Designing an antibody Fv against a zinc-binding dehydrogenase from Enterobacteriaceae

Target sequence: AAMLADVKPGKKIIILGAGCIGLMTLQACKCLGATEIAVVDVLEKRLIMAEQLGATVVINGAKEDTIARCQQFTEDMGADLVFETAGSS

Starting Fv, numbered sequentially along each chain: VH: EVQLVESGGGLVQPGRSLTLSCGASGFTFEDYLMHWVRQAPGKGLEWVSGIYSDPDFTGYADSVKGRFIISRDNAKNSLYLHMRSLTAEDTALYYCAKPLNRVVSGNGGLAYWGQGTLVTVSS VL: QSVLTQPPSVSAAPGQKVAISCSGSTSVRSFELLSWYQQFPGTAPKLLLYDANKRASGIPDRFSGSKSGTSATLGITGLQTGDEAVYFCSTKGGGGAALLFGGGTKLTVL

Modelled complex:
Amino acid sequence: AAMLADVKPGKKIIILGAGCIGLMTLQACKCLGATEIAVVDVLEKRLIMAEQLGATVVINGAKEDTIARCQQFTEDMGADLVFETAGSS
Amino acid sequence: EVQLVESGGGLVQPGRSLTLSCGASGFTFEDYLMHWVRQAPGKGLEWVSGIYSDPDFTGYADSVKGRFIISRDNAKNSLYLHMRSLTAEDTALYYCAKPLNRVVSGNGGLAYWGQGTLVTVSS
Amino acid sequence: QSVLTQPPSVSAAPGQKVAISCSGSTSVRSFELLSWYQQFPGTAPKLLLYDANKRASGIPDRFSGSKSGTSATLGITGLQTGDEAVYFCSTKGGGGAALLFGGGTKLTVL
């Protein structure tokens, strides 16, 4: 809740996890005007759903170098906000 | 080396069916969203259909929805387009195309294209 | 549905520069993921730029891209006769796997 209050247009956002909470977080960020959102998971079906819901970048941590992809996404400046959503309910 | 080779095009009468194939090599085919894009003679590019690495997730242009079915056989590194109820407006060179980045539709652009297979629908 | 609009043609002399615009209809939402393609007669399209301004492998830096709002521009400097081709913009469409293409711009180098 407090972290969502920091979501603004122009922020670069990374969401860790594309389960139920991760996808809800993605949709909330989109509603708050975020346009640059990366989502990380290891399950392909979850990442396809994230992409369909408007994630700008999806990263499969089981098949790719997550750190390198995140550095490309943030242009080496780090993310403005990171949401960790794995295991939450 | 990434290679995409389309086949199955030809001359068909309106109302008939045709199946296009695309053989892929040089990359882990099953990891990529794959696309069919067509170009009518002298005209621009038109996206036709796409299929995700999970073949249960597909998309179609409105102009072909209900008539065309995209499918893939990951064991054979093959992409298919089953076209039914063909009309003259389906006449085009059909390209198989692969995005630059794995998993993600559209992100990174369509980096690899085949040379196309021509479908001509004429009475 | 969404439409991408390009001028049908542009022309310039060798050595000059040109800009090719790509404008989205009000329903186009994703110019972050815009790409540009070059197509010579009788050949498949070739990816020039992706993510609005990143050059594909092997593309010289005289090809550049920019975006502002729902508009994007391909810039080409130091025009060569070999740049004569049709140029397409493309971006993610309204849902899932869908892509949109502009109508194409024929560049003539005189």
């Amino acid at each position: 809740a407090a972290m969502l209050a920091d979501v603004k247009p122009g922020k670069k956002i990374i969401i860790l996890g594309a389960g139920c909470i991760g996808l809800m977080t993605l949709q909330a960020c989109k509603c708050l005007g975020a346009t640059e959102i990366a989502v990380v998971d290891v399950l392909e079906k979850r990442l396809i759903m994230a992409e369909q819901l408007g994630a700008t970048v999806v990263i499969n941590g089981a098949k790719e170098d997550t750190i390198a992809r995140c550095q490309q996404f943030t242009e080496d400046m780090g993310a403005d906000l990171v949401f960790e959503t794995a295991g939450s309910s | 080396e990434v290679q995409l080779v389309e086949s199955g095009g030809g001359l068909v009468q309106p109302g008939r069916s045709l199946t296009l194939s695309c053989g892929a090599s040089g990359f882990t085919f099953e990891d990529y969203l794959m696309h069919w894009v067509r170009q009518a003679p002298g005209k621009g590019l038109e996206w036709v259909s796409g299929i995700y690495s999970d073949p249960d997730f597909t998309g179609y242009a409105d102009s072909v929805k209900g008539r065309f079915i995209i499918s893939r056989d990951n064991a054979k590194n093959s992409l298919y387009l089953h076209m039914r109820s063909l009309t003259a407006e389906d006449t085009a060179l059909y390209y198989c195309a692969k995005p630059l980045n794995r998993v993600v539709s559209g992100n990174g652009g369509l980096a690899y294209w085949g040379q196309g297979t021509l479908v001509t629908v004429s009475s | 549905q969404s439409v991408l609009t390009q001028p049908p043609s542009v022309s310039a002399a060798p050595g000059q520069k040109v800009a090719i615009s790509c404008s989205g209809s009000t329903s186009v939402r994703s110019f972050e993921l815009l790409s540009w393609y070059q197509q010579f007669p009788g050949t498949a399209p070739k990816l020039l730029l992706y993510d609005a301004n990143k050059r594909a492998s092997g593309i010289p830096d005289r090809f550049s891209g920019s975006k502002s709002g729902t508009s994007a521009t391909l810039g080409i400097t130091g025009l060569q006769t070999g740049d004569e081709a049709v140029y397409f913009c493309s971006t993610k469409g309204g849902g899932g796997a869908a892509l949109l293409f502009g109508g194409g711009t024929k560049l003539t180098v005189l």

All structures and binding effects described here are computed rather than measured.

1. How should a mutant with VH R to L at position 102, V to I at 104 and G to S at 106 rank against the starting design? Result: About level in predicted binding. L102 removes a positive charge near target K63 but gives up packing on K63 and E64. The larger I104 reaches beyond target V58 to E44, L47 and I48, while S106 makes no lasting contact. Gains and losses may cancel. The start remains the working design.

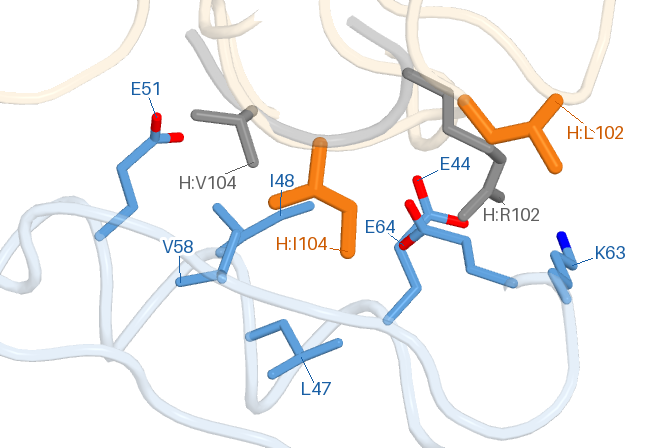
VH V104I and R102L near target E44, L47, I48, V58, K63 and E64, with old side chains gray, new ones orange and target residues blue. Throughout, dashed lines are the polar contacts of just the one model drawn; the text goes by what most predictions agree on, which may be fewer bonds.

2. Could VH V to Y at position 103 and VL E to F at 32 boost binding? Result: Yes, predicted binding rises. V103 only grazes the target, whereas Y103 lies against target K63 and E64. VL E32 sits near another acid, target E36, while F32 packs against target T56, V57 and F73. Relieving repulsion and covering a nonpolar patch could both help. This mutant becomes the working design.

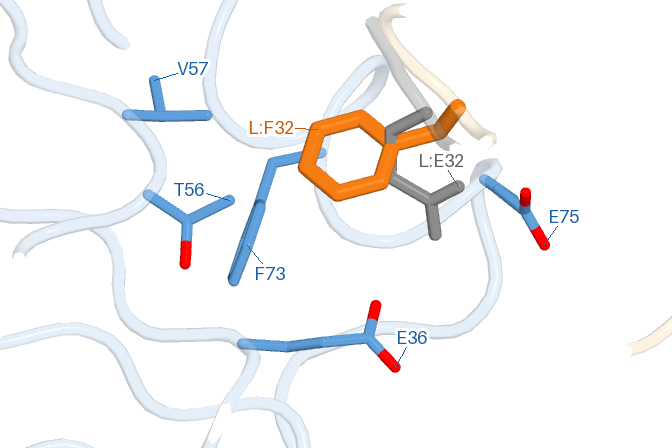
VL E32F with target E36, T56, V57 and F73, the old binder overlaid on the new pose.

3. Does affinity gain from VH Y to R at position 52, F to L at 57 and Y to F at 103? Result: No, predicted affinity falls sharply. In the working design, Y52 and F57 of CDR-H2 rest on target I48, and Y52 hydrogen-bonds to target E51. The mutant has no reliable pose, so lost aromatic packing is only a possible cause. The edits are dropped.

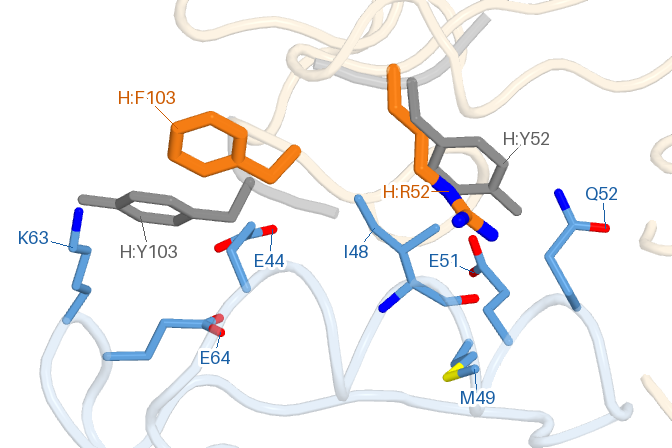
VH Y52R and Y103F, overlaid on the earlier pose, with target I48, E51, K63 and E64.

4. Is the binder improved by VH Y to N at position 103 and VL G to A at 96? Result: It appears not; predicted binding hardly changes. N103 keeps target E64 but loses K63, and A96 loses the backbone hydrogen bond to target E51. New hydrogen bonds from VH S53 to target E44 and VH S105 to E51 may compensate. The working design stands.

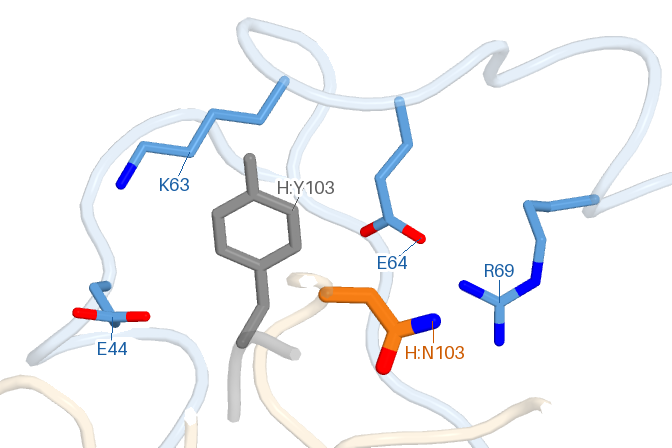
VH Y103N with target E44, K63, E64 and R69.

5. How do VH Y to I at position 52 and VL D to R at 51 alter recognition of the target? Result: Predicted recognition worsens greatly. Isoleucine cannot supply the hydrogen bond from Y52 to target E51, and arginine reverses the charge of a residue that bonds to target Q72. Without a dependable pose, the blame cannot be divided. Neither edit is kept.

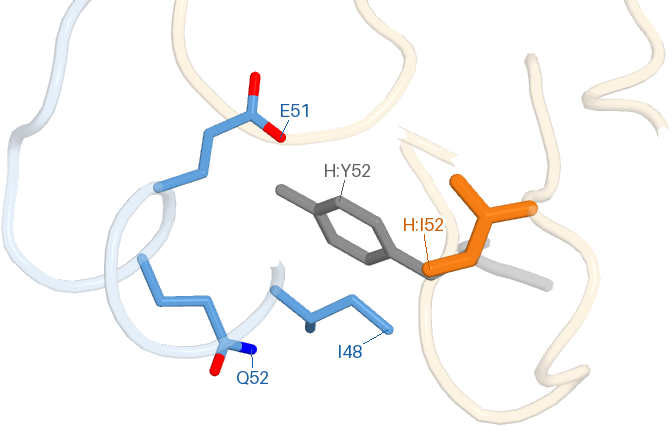
VH Y52I with target I48, E51 and Q52.

6. Where should a mutant with VH T to S at position 58 and VL G to D at 96 rank? Result: Below the working design in predicted binding. S58 loses a faint contact with target Q52. D96 packs on and hydrogen-bonds to Q52, but gives up the backbone bond to target E51, and its charge may suit that acidic neighbourhood poorly. Both edits are discarded.

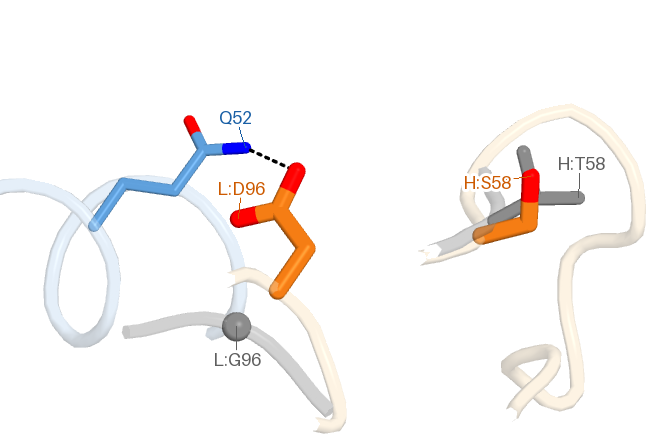
VL G96D and VH T58S with target Q52, the old binder overlaid on the new pose.

7. Could VL S to P at position 30 and L to G at 33 strengthen binding? Result: No, predicted binding weakens. P30 gains packing on target T35 and E36, but G33 has no side chain to cover target V57, and the salt bridge from VL K67 to target E75 disappears. Proline and glycine may also reshape CDR-L1. The working design is unchanged.

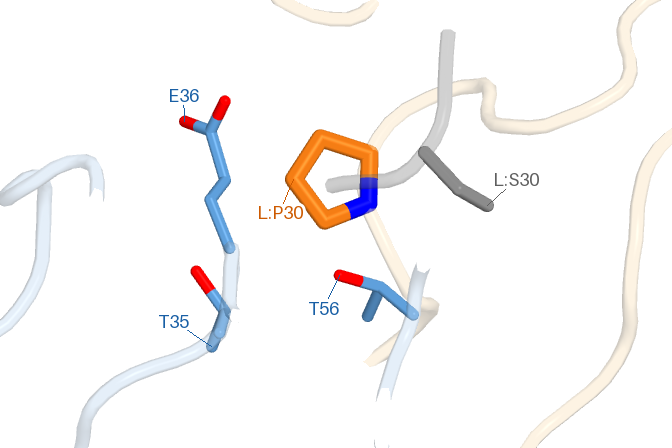
VL S30P with target T35, E36 and T56.

8. Do VH S to T at position 53, L to K at 100 and G to W at 106 raise affinity? Result: Yes, predicted affinity improves. T53 only brushes the target, and K100 has no steady contact. W106 hydrogen-bonds to target E51, where glycine offered nothing. Elsewhere, VH F57 reaches target M49 and VL R29 forms a salt bridge with target E36. Tryptophan is a plausible contributor, though not tested alone. All three edits enter the working design.

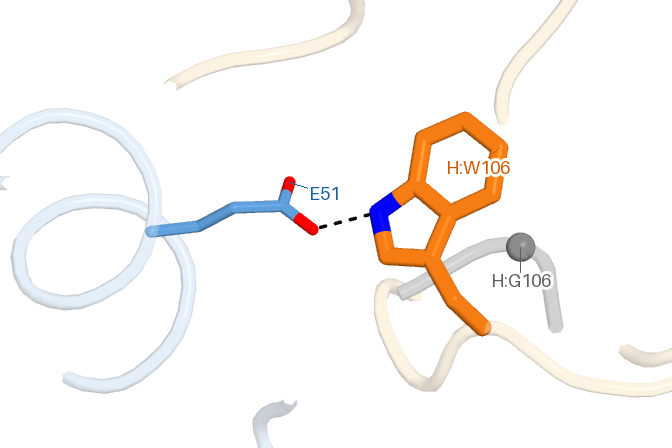
VH G106W with target E51.

9. Is the binder improved by VL R to N at position 29 and G to T at 96? Result: It appears not; predicted binding worsens. The shorter, neutral N29 loses the salt bridge to target E36 and most of the packing there. T96 trades the backbone bond to target E51 for a hydrogen bond to Q52. Either change could be costly, and neither is kept.

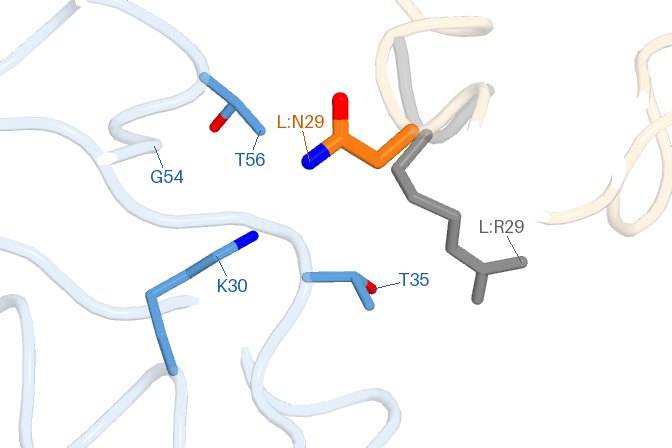
VL R29N with target T35, G54 and T56, the old binder overlaid on the new pose.

10. How do VH Y to Q at position 52, VH S to E at 105 and VL F to L at 32 affect recognition? Result: Predicted recognition worsens. Q52 still touches target I48 and bonds to E51. However, E105 replaces serine's hydrogen bonds to target E64 and the V58 backbone with a like charge beside E64. L32 keeps target F73 but loses V57 and Q72. Repulsion and thinner packing are likely causes. The working design stands.

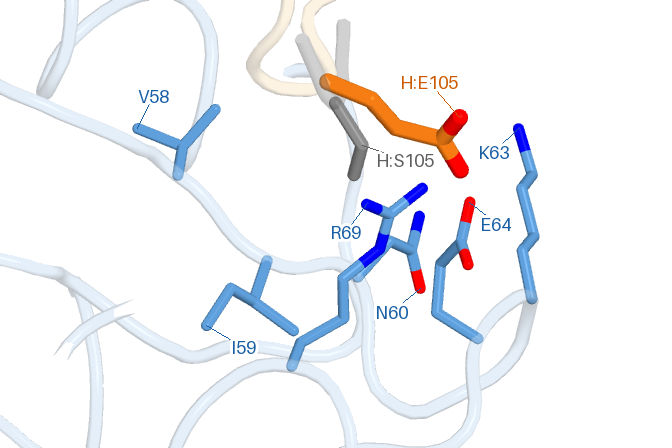
VH S105E with target V58, K63, E64 and R69.

11. How should a mutant with VH Y to N at position 52 and VL L to Q at 33 rank? Result: Far below the working design in predicted binding. No reliable pose emerges. Asparagine may be too short to span target I48 and E51 as tyrosine does, while glutamine puts a polar group where leucine lightly touches target V57. Both edits are dropped.

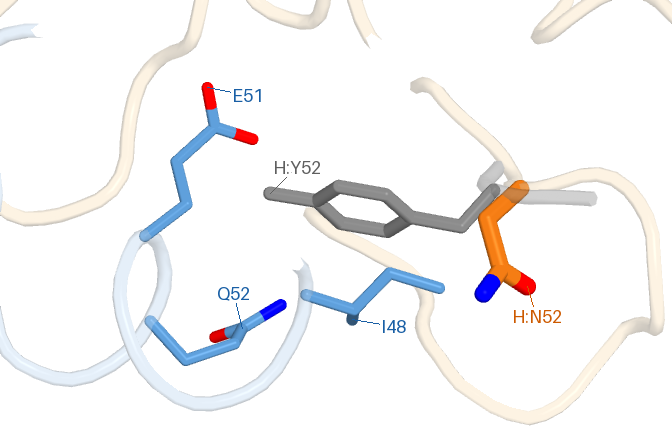
VH Y52N, overlaid on the earlier pose, with target I48, E51 and Q52.

12. Could VH Y to N at position 52, D to N at 54 and Y to G at 103 boost binding? Result: No, predicted binding drops steeply. The edits remove the rings lying on target I48 and E51 and on E44 and K63, and neutralise an acid near target K45. The pose is too uncertain to show which loss matters most. None is carried forward.

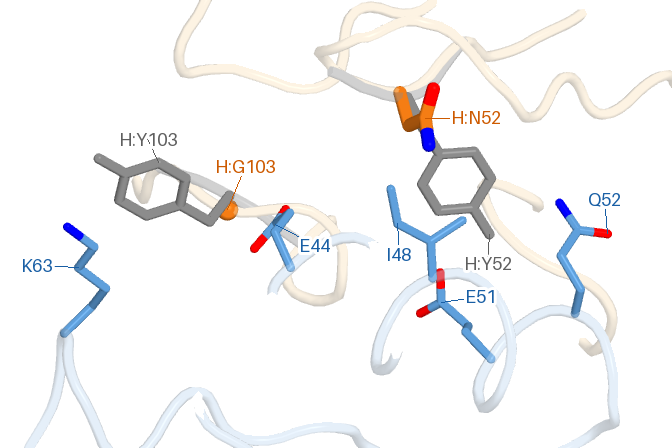
VH Y52N and Y103G, overlaid on the earlier pose, with target E44, I48, E51 and K63.

13. Does affinity gain from VH V to M at position 104 and VL G to Q at 96? Result: No, predicted affinity falls. M104 loses valine's packing on target I48 and its backbone bond to E44, perhaps because a branched side chain fits better here. Q96, like aspartate and threonine before it, engages target Q52 instead of the E51 backbone. The working design stays.

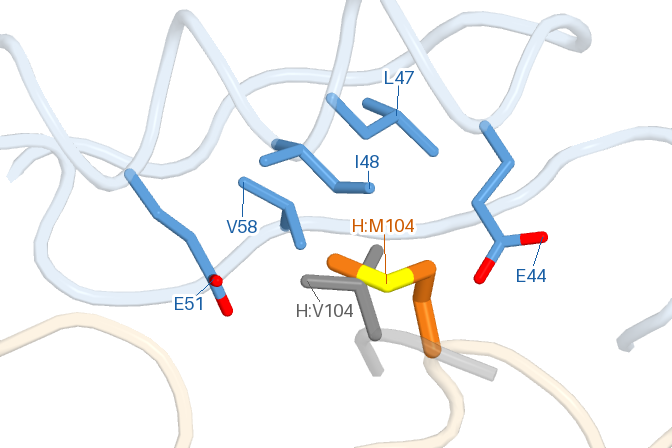
VH V104M with target E44, L47, I48 and V58.

14. Is the binder improved by VH R to E at position 102 and VL L to W at 99? Result: It appears so; predicted binding is far stronger. E102 just grazes target K63, whose charge should suit an acid, and W99 makes no steady target contact. Elsewhere, VH F57 gains target Q52 and VH S105 bonds to E51. These contacts do not explain so large a gain; loop support from tryptophan is one possibility. This becomes the working design.

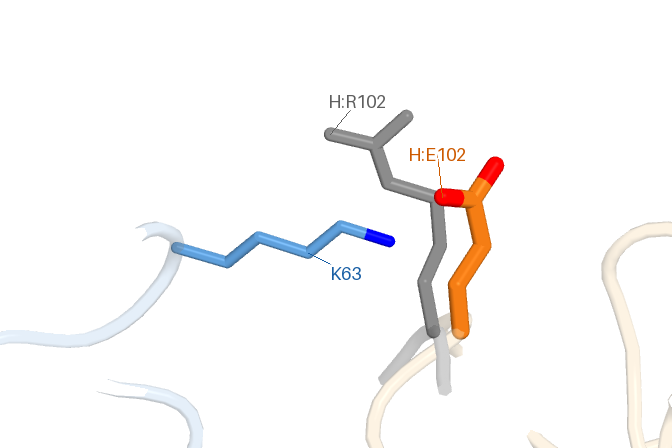
VH R102E with target K63.

15. How do VL R to H at position 29, D to L at 51 and K to Q at 92 alter recognition? Result: Predicted recognition is much poorer. K92 forms a salt bridge with target E51 and hydrogen-bonds to the backbone of A55 and T56, and neutral Q92 loses all of this. H29 largely withdraws from target T35 and E36, while position 51 touches only lightly either way. Losing the lysine is the likeliest cause. The edits are discarded.

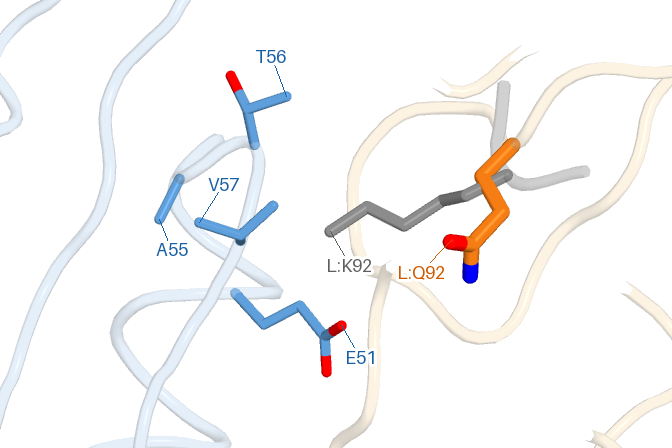
VL K92Q with target E51, A55, T56 and V57.

16. Where should a mutant with VH D to Y at position 54, VH T to I at 58 and VL F to E at 32 rank? Result: Far below the working design in predicted binding. Tyrosine cannot keep the salt bridge to target K45, and glutamate returns a charge to the patch at target V57 and F73. T58 bonds to target Q52 through its backbone, so isoleucine's effect is less clear. With no trustworthy pose, these remain inferences. No edit is kept.

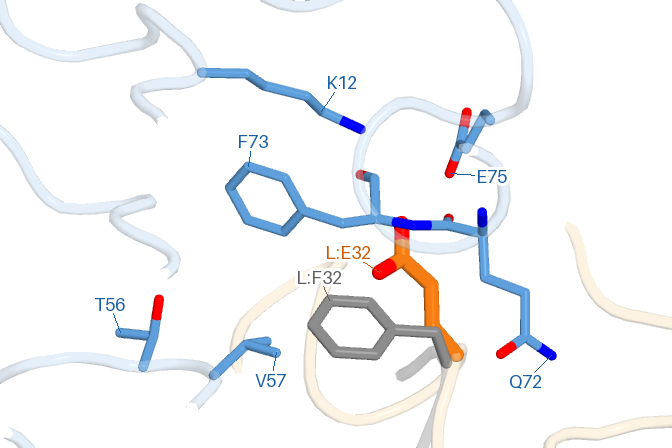
VL F32E with target T56, V57, F73 and E75.

17. Could VH Y to R at position 52, VH T to P at 58 and VL F to Y at 32 strengthen binding? Result: No, predicted binding is much weaker. Arginine removes the ring lying on target I48, E51 and Q52. Proline may disturb the backbone that bonds to target Q52, and tyrosine adds a hydroxyl near target V57 and F73. No reliable pose separates these effects. The working design stands.

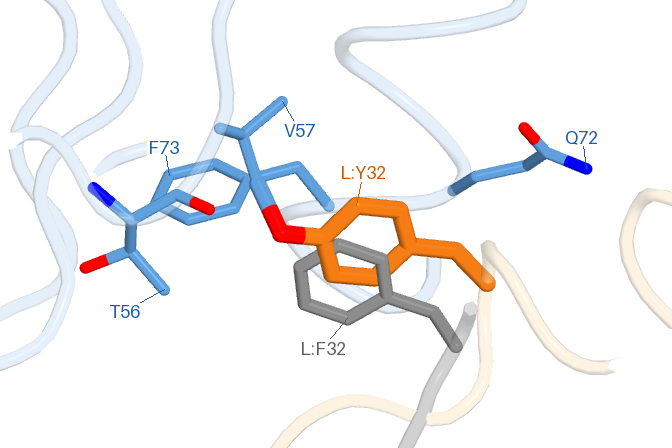
VL F32Y with target T56, V57, Q72 and F73.

The best design overall is mutant 14, predicted to bind far better than the start. It carries VH T53, K100, E102, Y103 and W106, and VL F32 and W99.

Final sequence: VH: EVQLVESGGGLVQPGRSLTLSCGASGFTFEDYLMHWVRQAPGKGLEWVSGIYTDPDFTGYADSVKGRFIISRDNAKNSLYLHMRSLTAEDTALYYCAKPKNEYVSWNGGLAYWGQGTLVTVSS VL: QSVLTQPPSVSAAPGQKVAISCSGSTSVRSFFLLSWYQQFPGTAPKLLLYDANKRASGIPDRFSGSKSGTSATLGITGLQTGDEAVYFCSTKGGGGAAWLFGGGTKLTVL

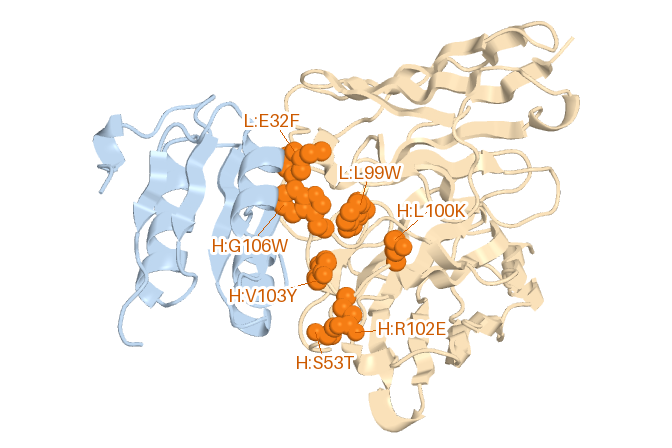
The final complex, with the target pale blue, the binder pale orange and side chains that differ from the start as orange spheres.

What does this target want from a binder? The predictions favor aromatic cover on two surfaces. VH Y52 and F57 lie on the target helix around I48 and Q52. VL F32 and VH W106, which shifts away from target E51 in the final model, cover target V57 and F73, with VL L33 alongside. They also favor a branched nonpolar residue at VH 104, against target I48 and V58, and a small hydrogen-bonding one at VH 105. VH 103 seems more tolerant.

Around these, the models favor complementary charges: VL K92 at target E51, VH D54 at K45, VL R29 near E36 and VL K67 at E75. VH E102 and VL W99 are best kept together, since their effects are not separated.

The predictions argue against acids at VL 32 or VH 105, anything larger than alanine at VL 96, and removing VL K92. Every mutant that replaces VH Y52 also fares worse, although only ever in combination with other edits, a caveat that applies to all these preferences.